# Minibinder mutations against a DUF2793 domain-containing protein

A valine on a strand of the target stood out at this site, offering the binder both a hydrophobic side chain and a backbone hydrogen bond. The target was a DUF2793 domain-containing protein from Pseudomonadota, and the binder was a helical minibinder of 82 residues. All structures and binding effects reported here were predicted, and none were measured.

Target sequence: MVTAGWQFSDPPNVAVVASQKIVLSGGWIAYVSHDSDDGAWQFHSSQSEPVSEEDAMVVSLQSIVMLDPTVIELADLPLGWHAWRSSKSSVWQRKMM

Starting binder sequence: MKLTKEEKKLIKKLEKLGEEVYEEAKKKGPEEQKKLLKEFGKKFIKLQSEFLEENGDVIANYKYMLELRRKYSRKIRKLINQ

That valine, the target's V58, lay in a nonpolar patch with A15 and V59, covered by the binder's second helix and the following loop. The binder's third helix faced the acidic target residues D38, E53 and E54. Each mutant was made from the best design so far and compared with it.

## 1. I45->Y/L52->V

The I45->Y/L52->V form of the binder was predicted to grip the target far less tightly. In helix 2, I45 had rested against the target's A15, D38 and A40, and L52 against A15, V58 and V59. The mutant could not be placed reliably and was dropped. Tyrosine may have crowded the first spot, or valine underfilled the second.

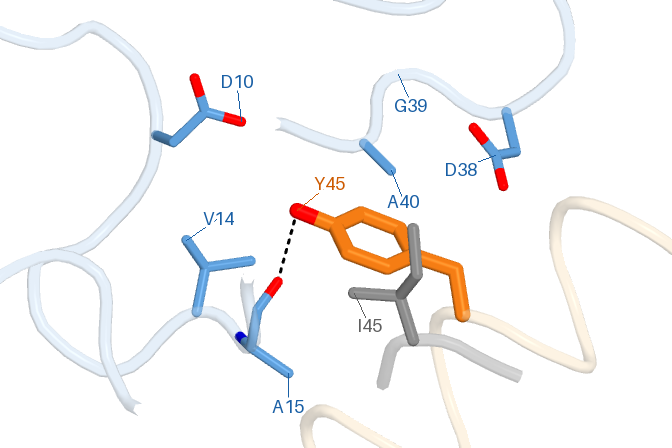
I45->Y near the target's A15, D38 and A40, with the old side chain in gray, the new one in orange and target residues in blue. Dashes in these pictures mark polar contacts in a single prediction; the text counts only contacts that most of the models share.

## 2. K63->R

The predicted outcome of K63->R for engagement of the target was essentially no change. Like the lysine, the arginine in helix 3 lay against the target's E54 and formed a salt bridge with it. Either positive side chain seemed to serve, and K63 stayed.

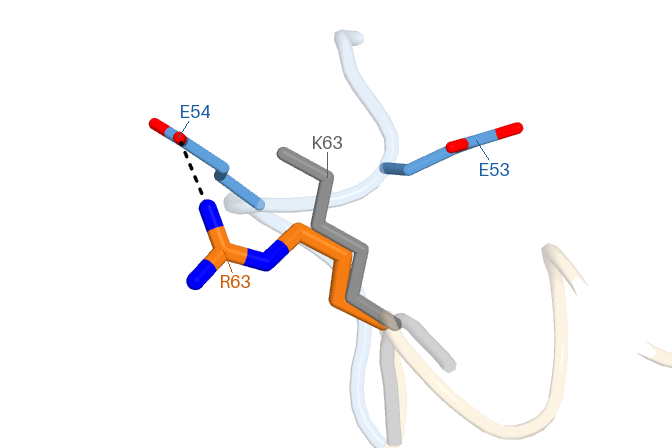
K63->R beside the target's E53 and E54.

## 3. S49->E/V58->F/K63->E

For the S49->E/V58->F/K63->E variant, the computed strength of binding shrank sharply. The binder's S49 had touched the target's V14 and hydrogen-bonded to the backbone of A15, while the binder's own V58 had met the target's V59. No dependable pose emerged, and the mutant was discarded. Turning K63 negative beside the target's E54 plausibly replaced attraction with repulsion, though the added bulk at 49 or 58 could also have mattered.

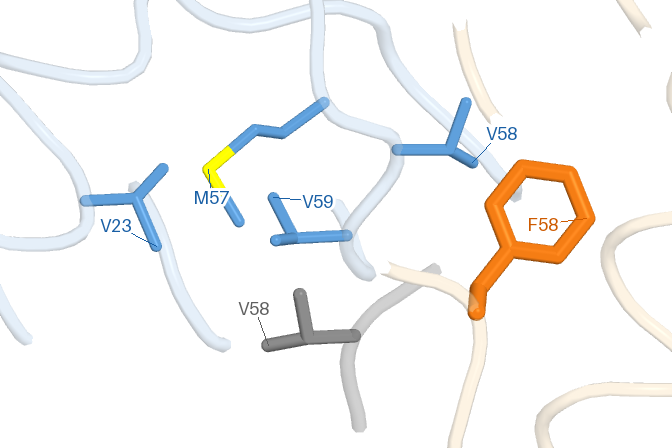
The binder's V58->F, laid onto the earlier design's pose, near the target's V23, M57, V58 and V59.

## 4. I45->F/Q48->E

Introducing I45->F/Q48->E gave a steep decline in predicted binding. The binder's Q48 had only grazed the target's A15 and V58, while I45 sat against A15, D38 and A40. The mutant's position was uncertain, and it was not kept. A ring at 45 was again a suspect, as was a new negative charge beside nonpolar residues.

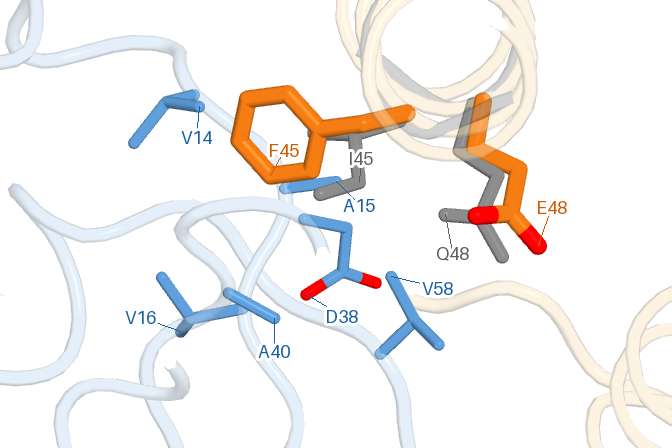
I45->F/Q48->E, laid onto the earlier design's pose, near the target's A15, D38, A40 and V58.

## 5. I45->H

The I45->H form was modelled as holding the target much less tightly. This mutation alone left the binder without a credible pose, so isoleucine was retained. The small target residues A15 and A40 probably suited a compact aliphatic side chain better than a flat ring, which would also fit the tyrosine and phenylalanine mutants.

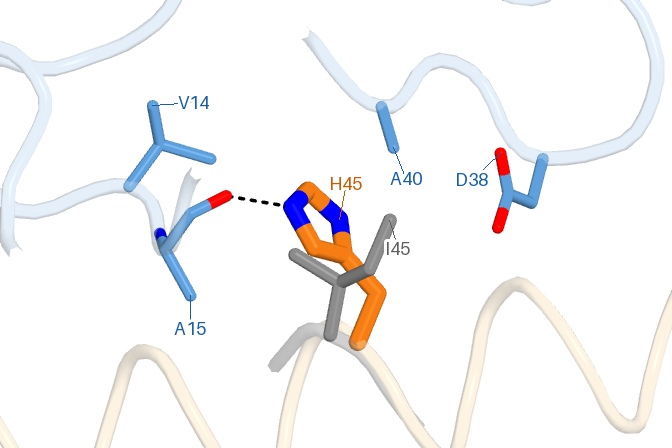
I45->H among the target's V14, A15, D38 and A40.

## 6. S49->D/L66->E/E67->V

The outcome of S49->D/L66->E/E67->V was a large loss in predicted engagement. The mutant had no trustworthy pose and was set aside. Removing the binder's E67 took away a like charge near the target's E53, but L66->E put another where leucine had touched that same residue. Aspartate at 49 also lacked the hydroxyl with which serine could donate a hydrogen bond to the target's A15 backbone. These effects could not be separated.

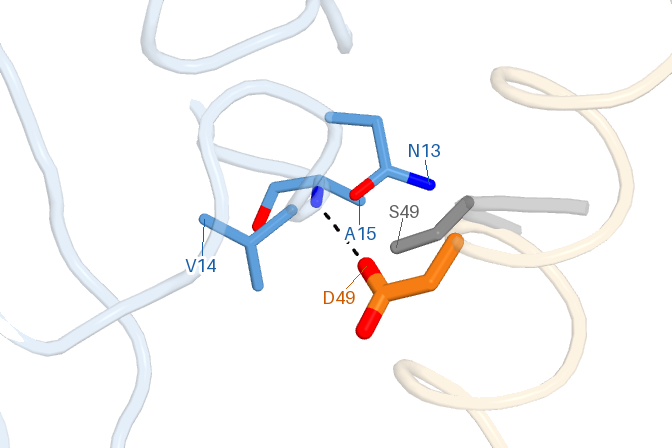
S49->D next to the target's N13, V14 and A15.

## 7. R70->D

For the R70->D variant, the expected strength of binding persisted at about the same level. The arginine in helix 3 had formed a salt bridge with the target's E53, whereas aspartate made no lasting contact. Elsewhere, the binder's D57 gained a hydrogen bond to the backbone of the target's S60. The salt bridge appeared dispensable, but with no clear gain the mutation was not adopted.

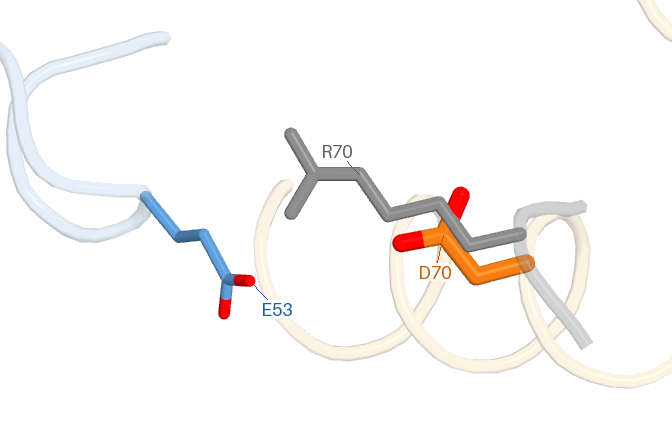
R70->D near the target's E53.

## 8. L52->F/S73->T

Introducing L52->F/S73->T brought an improvement in predicted binding, and this became the best design so far. Phenylalanine kept leucine's contacts with the target's A15, V58 and V59 and also reached S60. The binder's S49 added a backbone hydrogen bond to the target's N13, and the binder's Y62 settled against the target's E53. Position 73 stayed clear of the target in both forms, so fuller coverage of the nonpolar patch was the likelier cause, though this mutant did not isolate it.

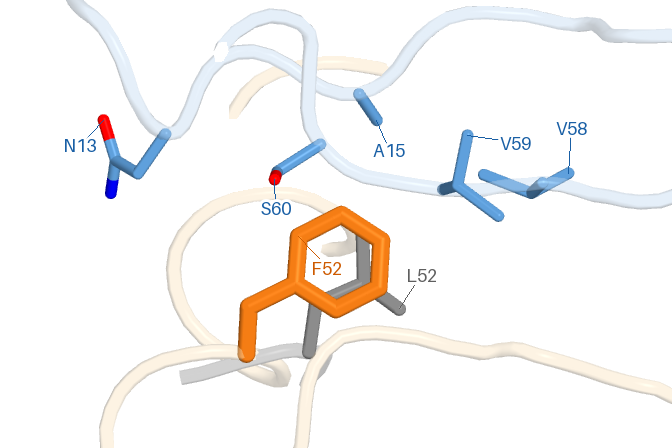
L52->F by the target's A15, V58, V59 and S60.

## 9. I45->R/N55->H/I59->G

The I45->R/N55->H/I59->G form was predicted to grip far more loosely. It could not be positioned with confidence and was dropped. The binder's N55 had made no regular contact, but I45 had met the target's D38 and A40, and I59 had lain on the target's V58, backbone bonded to backbone. Glycine removed that side chain and may have loosened the loop. Any attraction between the new arginine and D38 did not rescue the mutant.

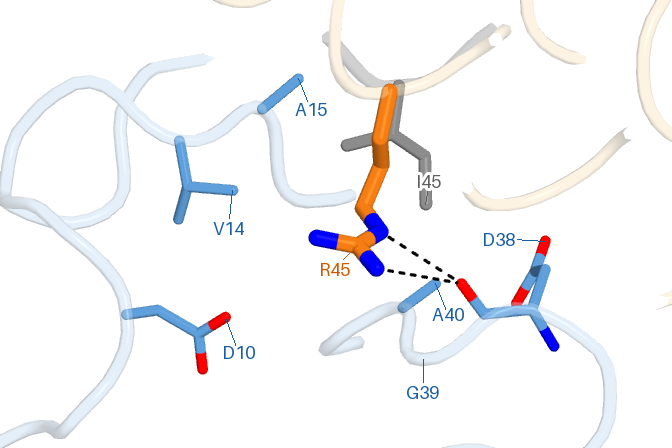
I45->R near the target's A15, D38 and A40.

## 10. E53->K/V58->T/A60->L

The outcome of E53->K/V58->T/A60->L for predicted engagement was a large improvement, and all three mutations were carried forward. The binder's loop shifted its hold. A60 had made no consistent contact, but L60 lay against the target's V58 and took over the backbone hydrogen bond from I59, which moved onto the target's V23 and M57. The binder's D57 exchanged its hydrogen bond to the target's S63 for one to Q62.

The binder's K53 rested on the target's N13, where glutamate had formed a hydrogen bond, and T58 only brushed the target, like the valine before it. Broader hydrophobic coverage and a more positive charge facing an acidic target were both plausible contributors, but neither was tested alone.

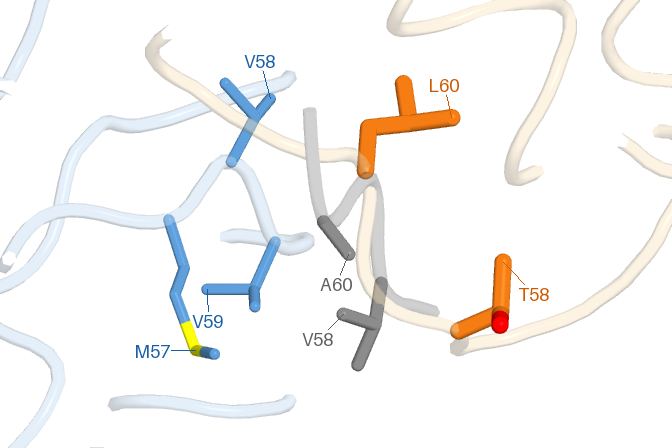
The binder's V58->T/A60->L along the target's M57, V58 and V59.

## 11. I59->Y/L60->Y/K63->H

For the I59->Y/L60->Y/K63->H variant, computed binding strength fell steeply. No reliable pose was found, and the mutant was rejected. The binder's I59 had fitted against the target's V23, M57 and V59, and L60 against V58, so the tyrosines may have been too bulky. Histidine, mostly neutral, was also unlikely to maintain K63's salt bridge with the target's E54.

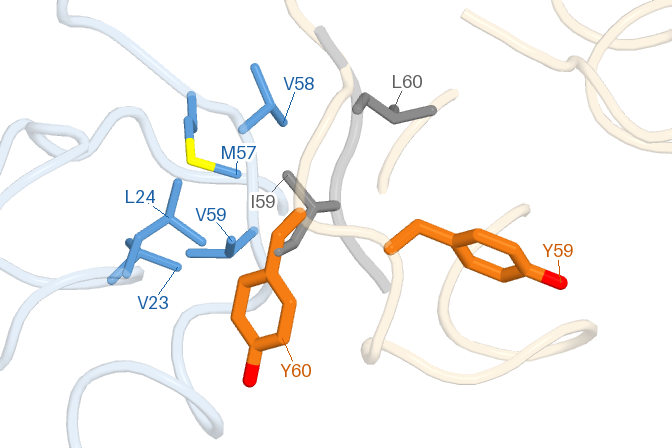
I59->Y/L60->Y near the target's V23, L24, M57, V58 and V59.

## 12. R70->M

Introducing R70->M produced an improvement in predicted binding, making it the best design so far. The binder lost its salt bridge with the target's E53, and methionine made no persistent contact in its place. This agreed with R70->D that the bridge was unnecessary, but the contacts did not explain the gain.

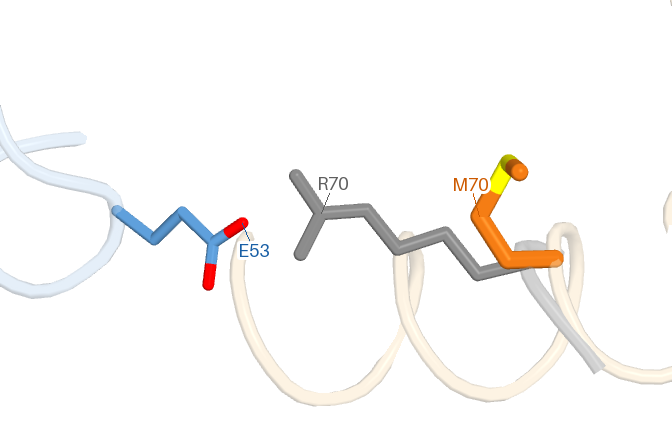
R70->M near the target's E53.

## 13. Q48->I/K53->E

The Q48->I/K53->E form was expected to hold the target much less tightly and was not kept. The new side chains touched the same target residues as the old, A15 for position 48 and N13 for position 53. However, the binder's K42 lost contact with the target's D38, and I45 with A40, while Y62 gained a backbone hydrogen bond to the target's A56. Restoring a negative charge may have hurt, or isoleucine may have altered how helix 2 sat.

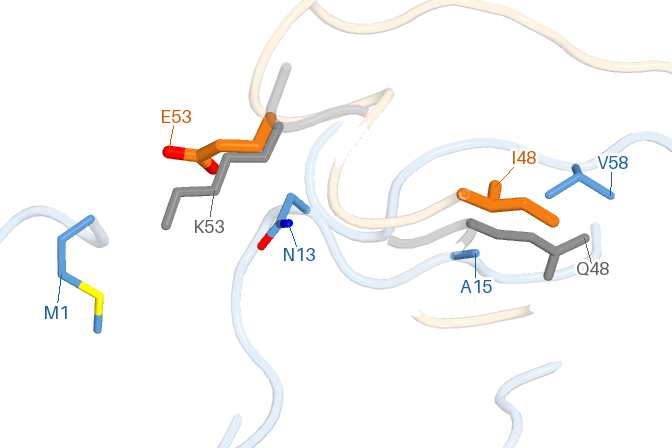
Q48->I/K53->E near the target's N13, A15 and V58.

## 14. S49->D/I59->Y

The computed outcome of S49->D/I59->Y was a heavy loss of engagement. The mutant lacked a convincing pose and was discarded. The binder's S49 had nestled against the target's V14, with hydrogen bonds to N13 and A15, a setting probably ill suited to a carboxylate. Tyrosine may also have overfilled the place of I59 against the target's V23, M57 and V59. Either could have been responsible.

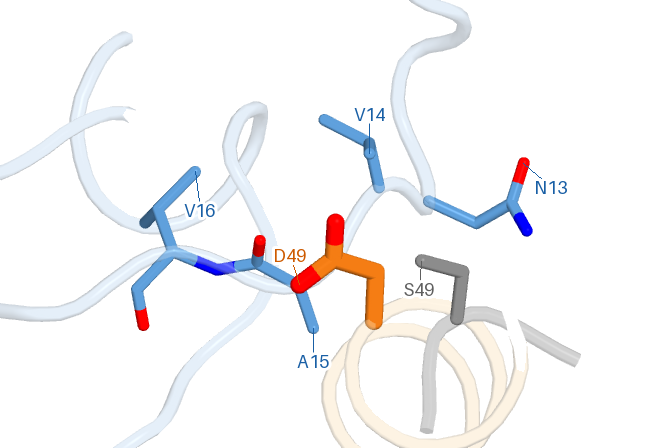
S49->D, laid onto the earlier design's pose, beside the target's N13, V14, A15 and V16.

## 15. L60->F

For the L60->F variant, predicted binding strength shrank greatly. The binder could no longer be placed reliably, so leucine stayed. L60 had combined side-chain contact and a backbone hydrogen bond at the target's V58. Phenylalanine is also hydrophobic, so shape was the likely problem: a rigid ring may not have fitted with the backbones that close.

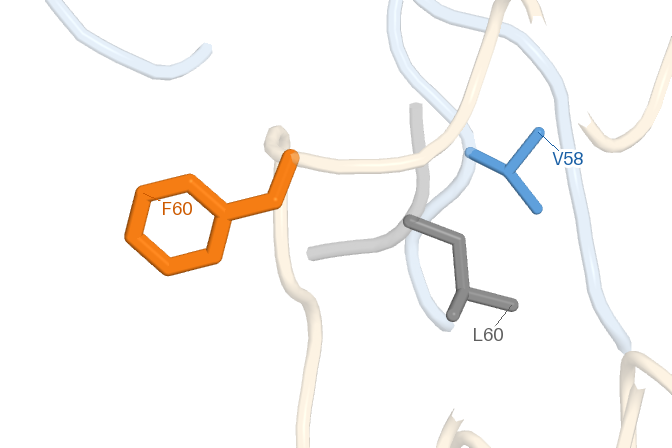
L60->F, laid onto the earlier design's pose, next to the target's V58.

## 16. F52->L

Introducing F52->L led to a large decline in modelled binding, and phenylalanine was retained. Leucine still touched the target's A15, V59 and S60 but no longer reached V58. The binder's Q48 also lost contact with the target's A15, and D57 its hydrogen bond to Q62. This reversal isolated position 52 and supported the idea that the larger ring spanned the patch better.

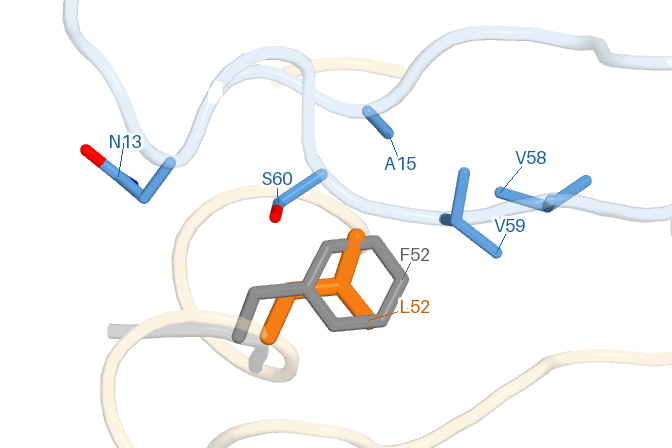
F52->L by the target's A15, V58, V59 and S60.

## 17. F52->H/R69->L

The F52->H/R69->L form was predicted to grip the target far less firmly. It gave no dependable pose and was dropped. Histidine put a smaller, polar ring where F52 had covered the target's A15, V58, V59 and S60, and leucine could not form R69's salt bridge with the target's D38. The share of each mutation was unresolved.

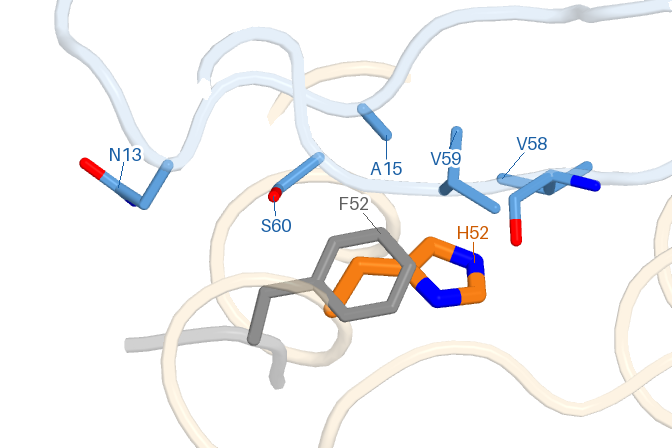
F52->H, laid onto the earlier design's pose, near the target's A15, V58, V59 and S60.

## 18. Q48->M/I59->A/Y62->W

The outcome of Q48->M/I59->A/Y62->W was a major loss in expected engagement. The mutant's placement was uncertain, and it was not adopted. The binder's Y62 had fitted among the target's V17, E53, A56, M57 and V58, where tryptophan may have been too large. Alanine probably fell short of the target's V23 and M57, and the effect of replacing Q48 beside A15 was unknown.

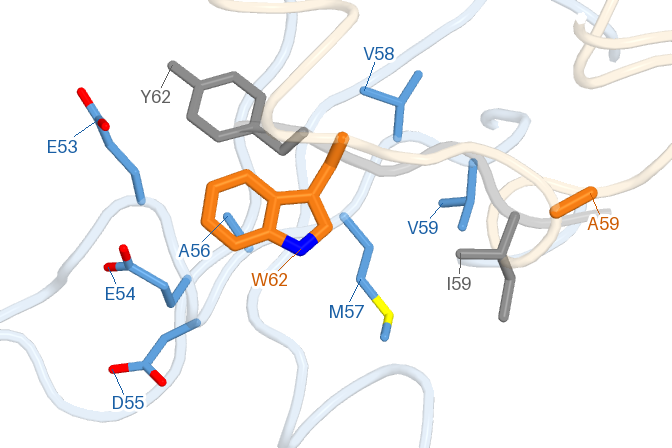
I59->A/Y62->W, laid onto the earlier design's pose, near the target's E53, A56, M57, V58 and V59.

## 19. K38->I/Q48->L/L60->K

For the K38->I/Q48->L/L60->K variant, the predicted strength of binding dropped sharply. No credible pose emerged, and the mutant was rejected. The binder's K38 had touched the target's D37, and Q48 the target's A15. Losing a positive charge near an aspartate may have hurt, as may placing one on the target's hydrophobic V58 in place of L60.

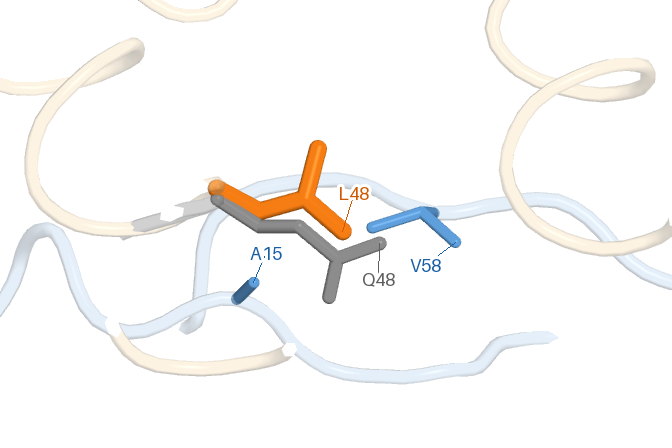
Q48->L near the target's A15 and V58.

## What the predictions favored

The best design overall was mutant 12, which carried L52->F/E53->K/V58->T/A60->L/R70->M/S73->T. It had a confidently modelled interface and was predicted to bind far better than the starting design.

Final binder sequence: MKLTKEEKKLIKKLEKLGEEVYEEAKKKGPEEQKKLLKEFGKKFIKLQSEFFKENGDTILNYKYMLELRMKYTRKIRKLINQ

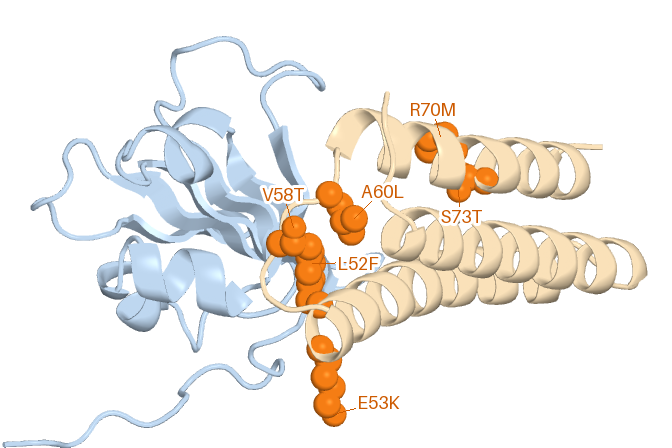
The whole final complex, with the target in pale blue, the binder in pale orange and the side chains that differ from the start as orange spheres.

The predictions favored a closely fitted hydrophobic core. Single mutations gave the clearest support to three binder residues: phenylalanine at 52 across the target's A15, V58 and V59, leucine at 60 on the target's V58 with a backbone hydrogen bond, and isoleucine at 45 against D38 and A40. The binder's I59 and Y62 extended this core, and its small, polar S49 bonded to the target's N13 and A15, although these three were changed only in combinations.

Around the core, the favored design set the binder's K63 against the target's E54, where arginine did about as well, and R69 against D38. It also had lysine at binder position 53, a preference that was never isolated. A salt bridge from position 70 was unnecessary, and methionine fared better there.

The predictions argued against rings at binder positions 45 and 60 and against a smaller side chain at 52. Less directly, they disfavored acidic residues at 49, 53, 63 and 66, and side chains much larger or smaller than isoleucine at 59.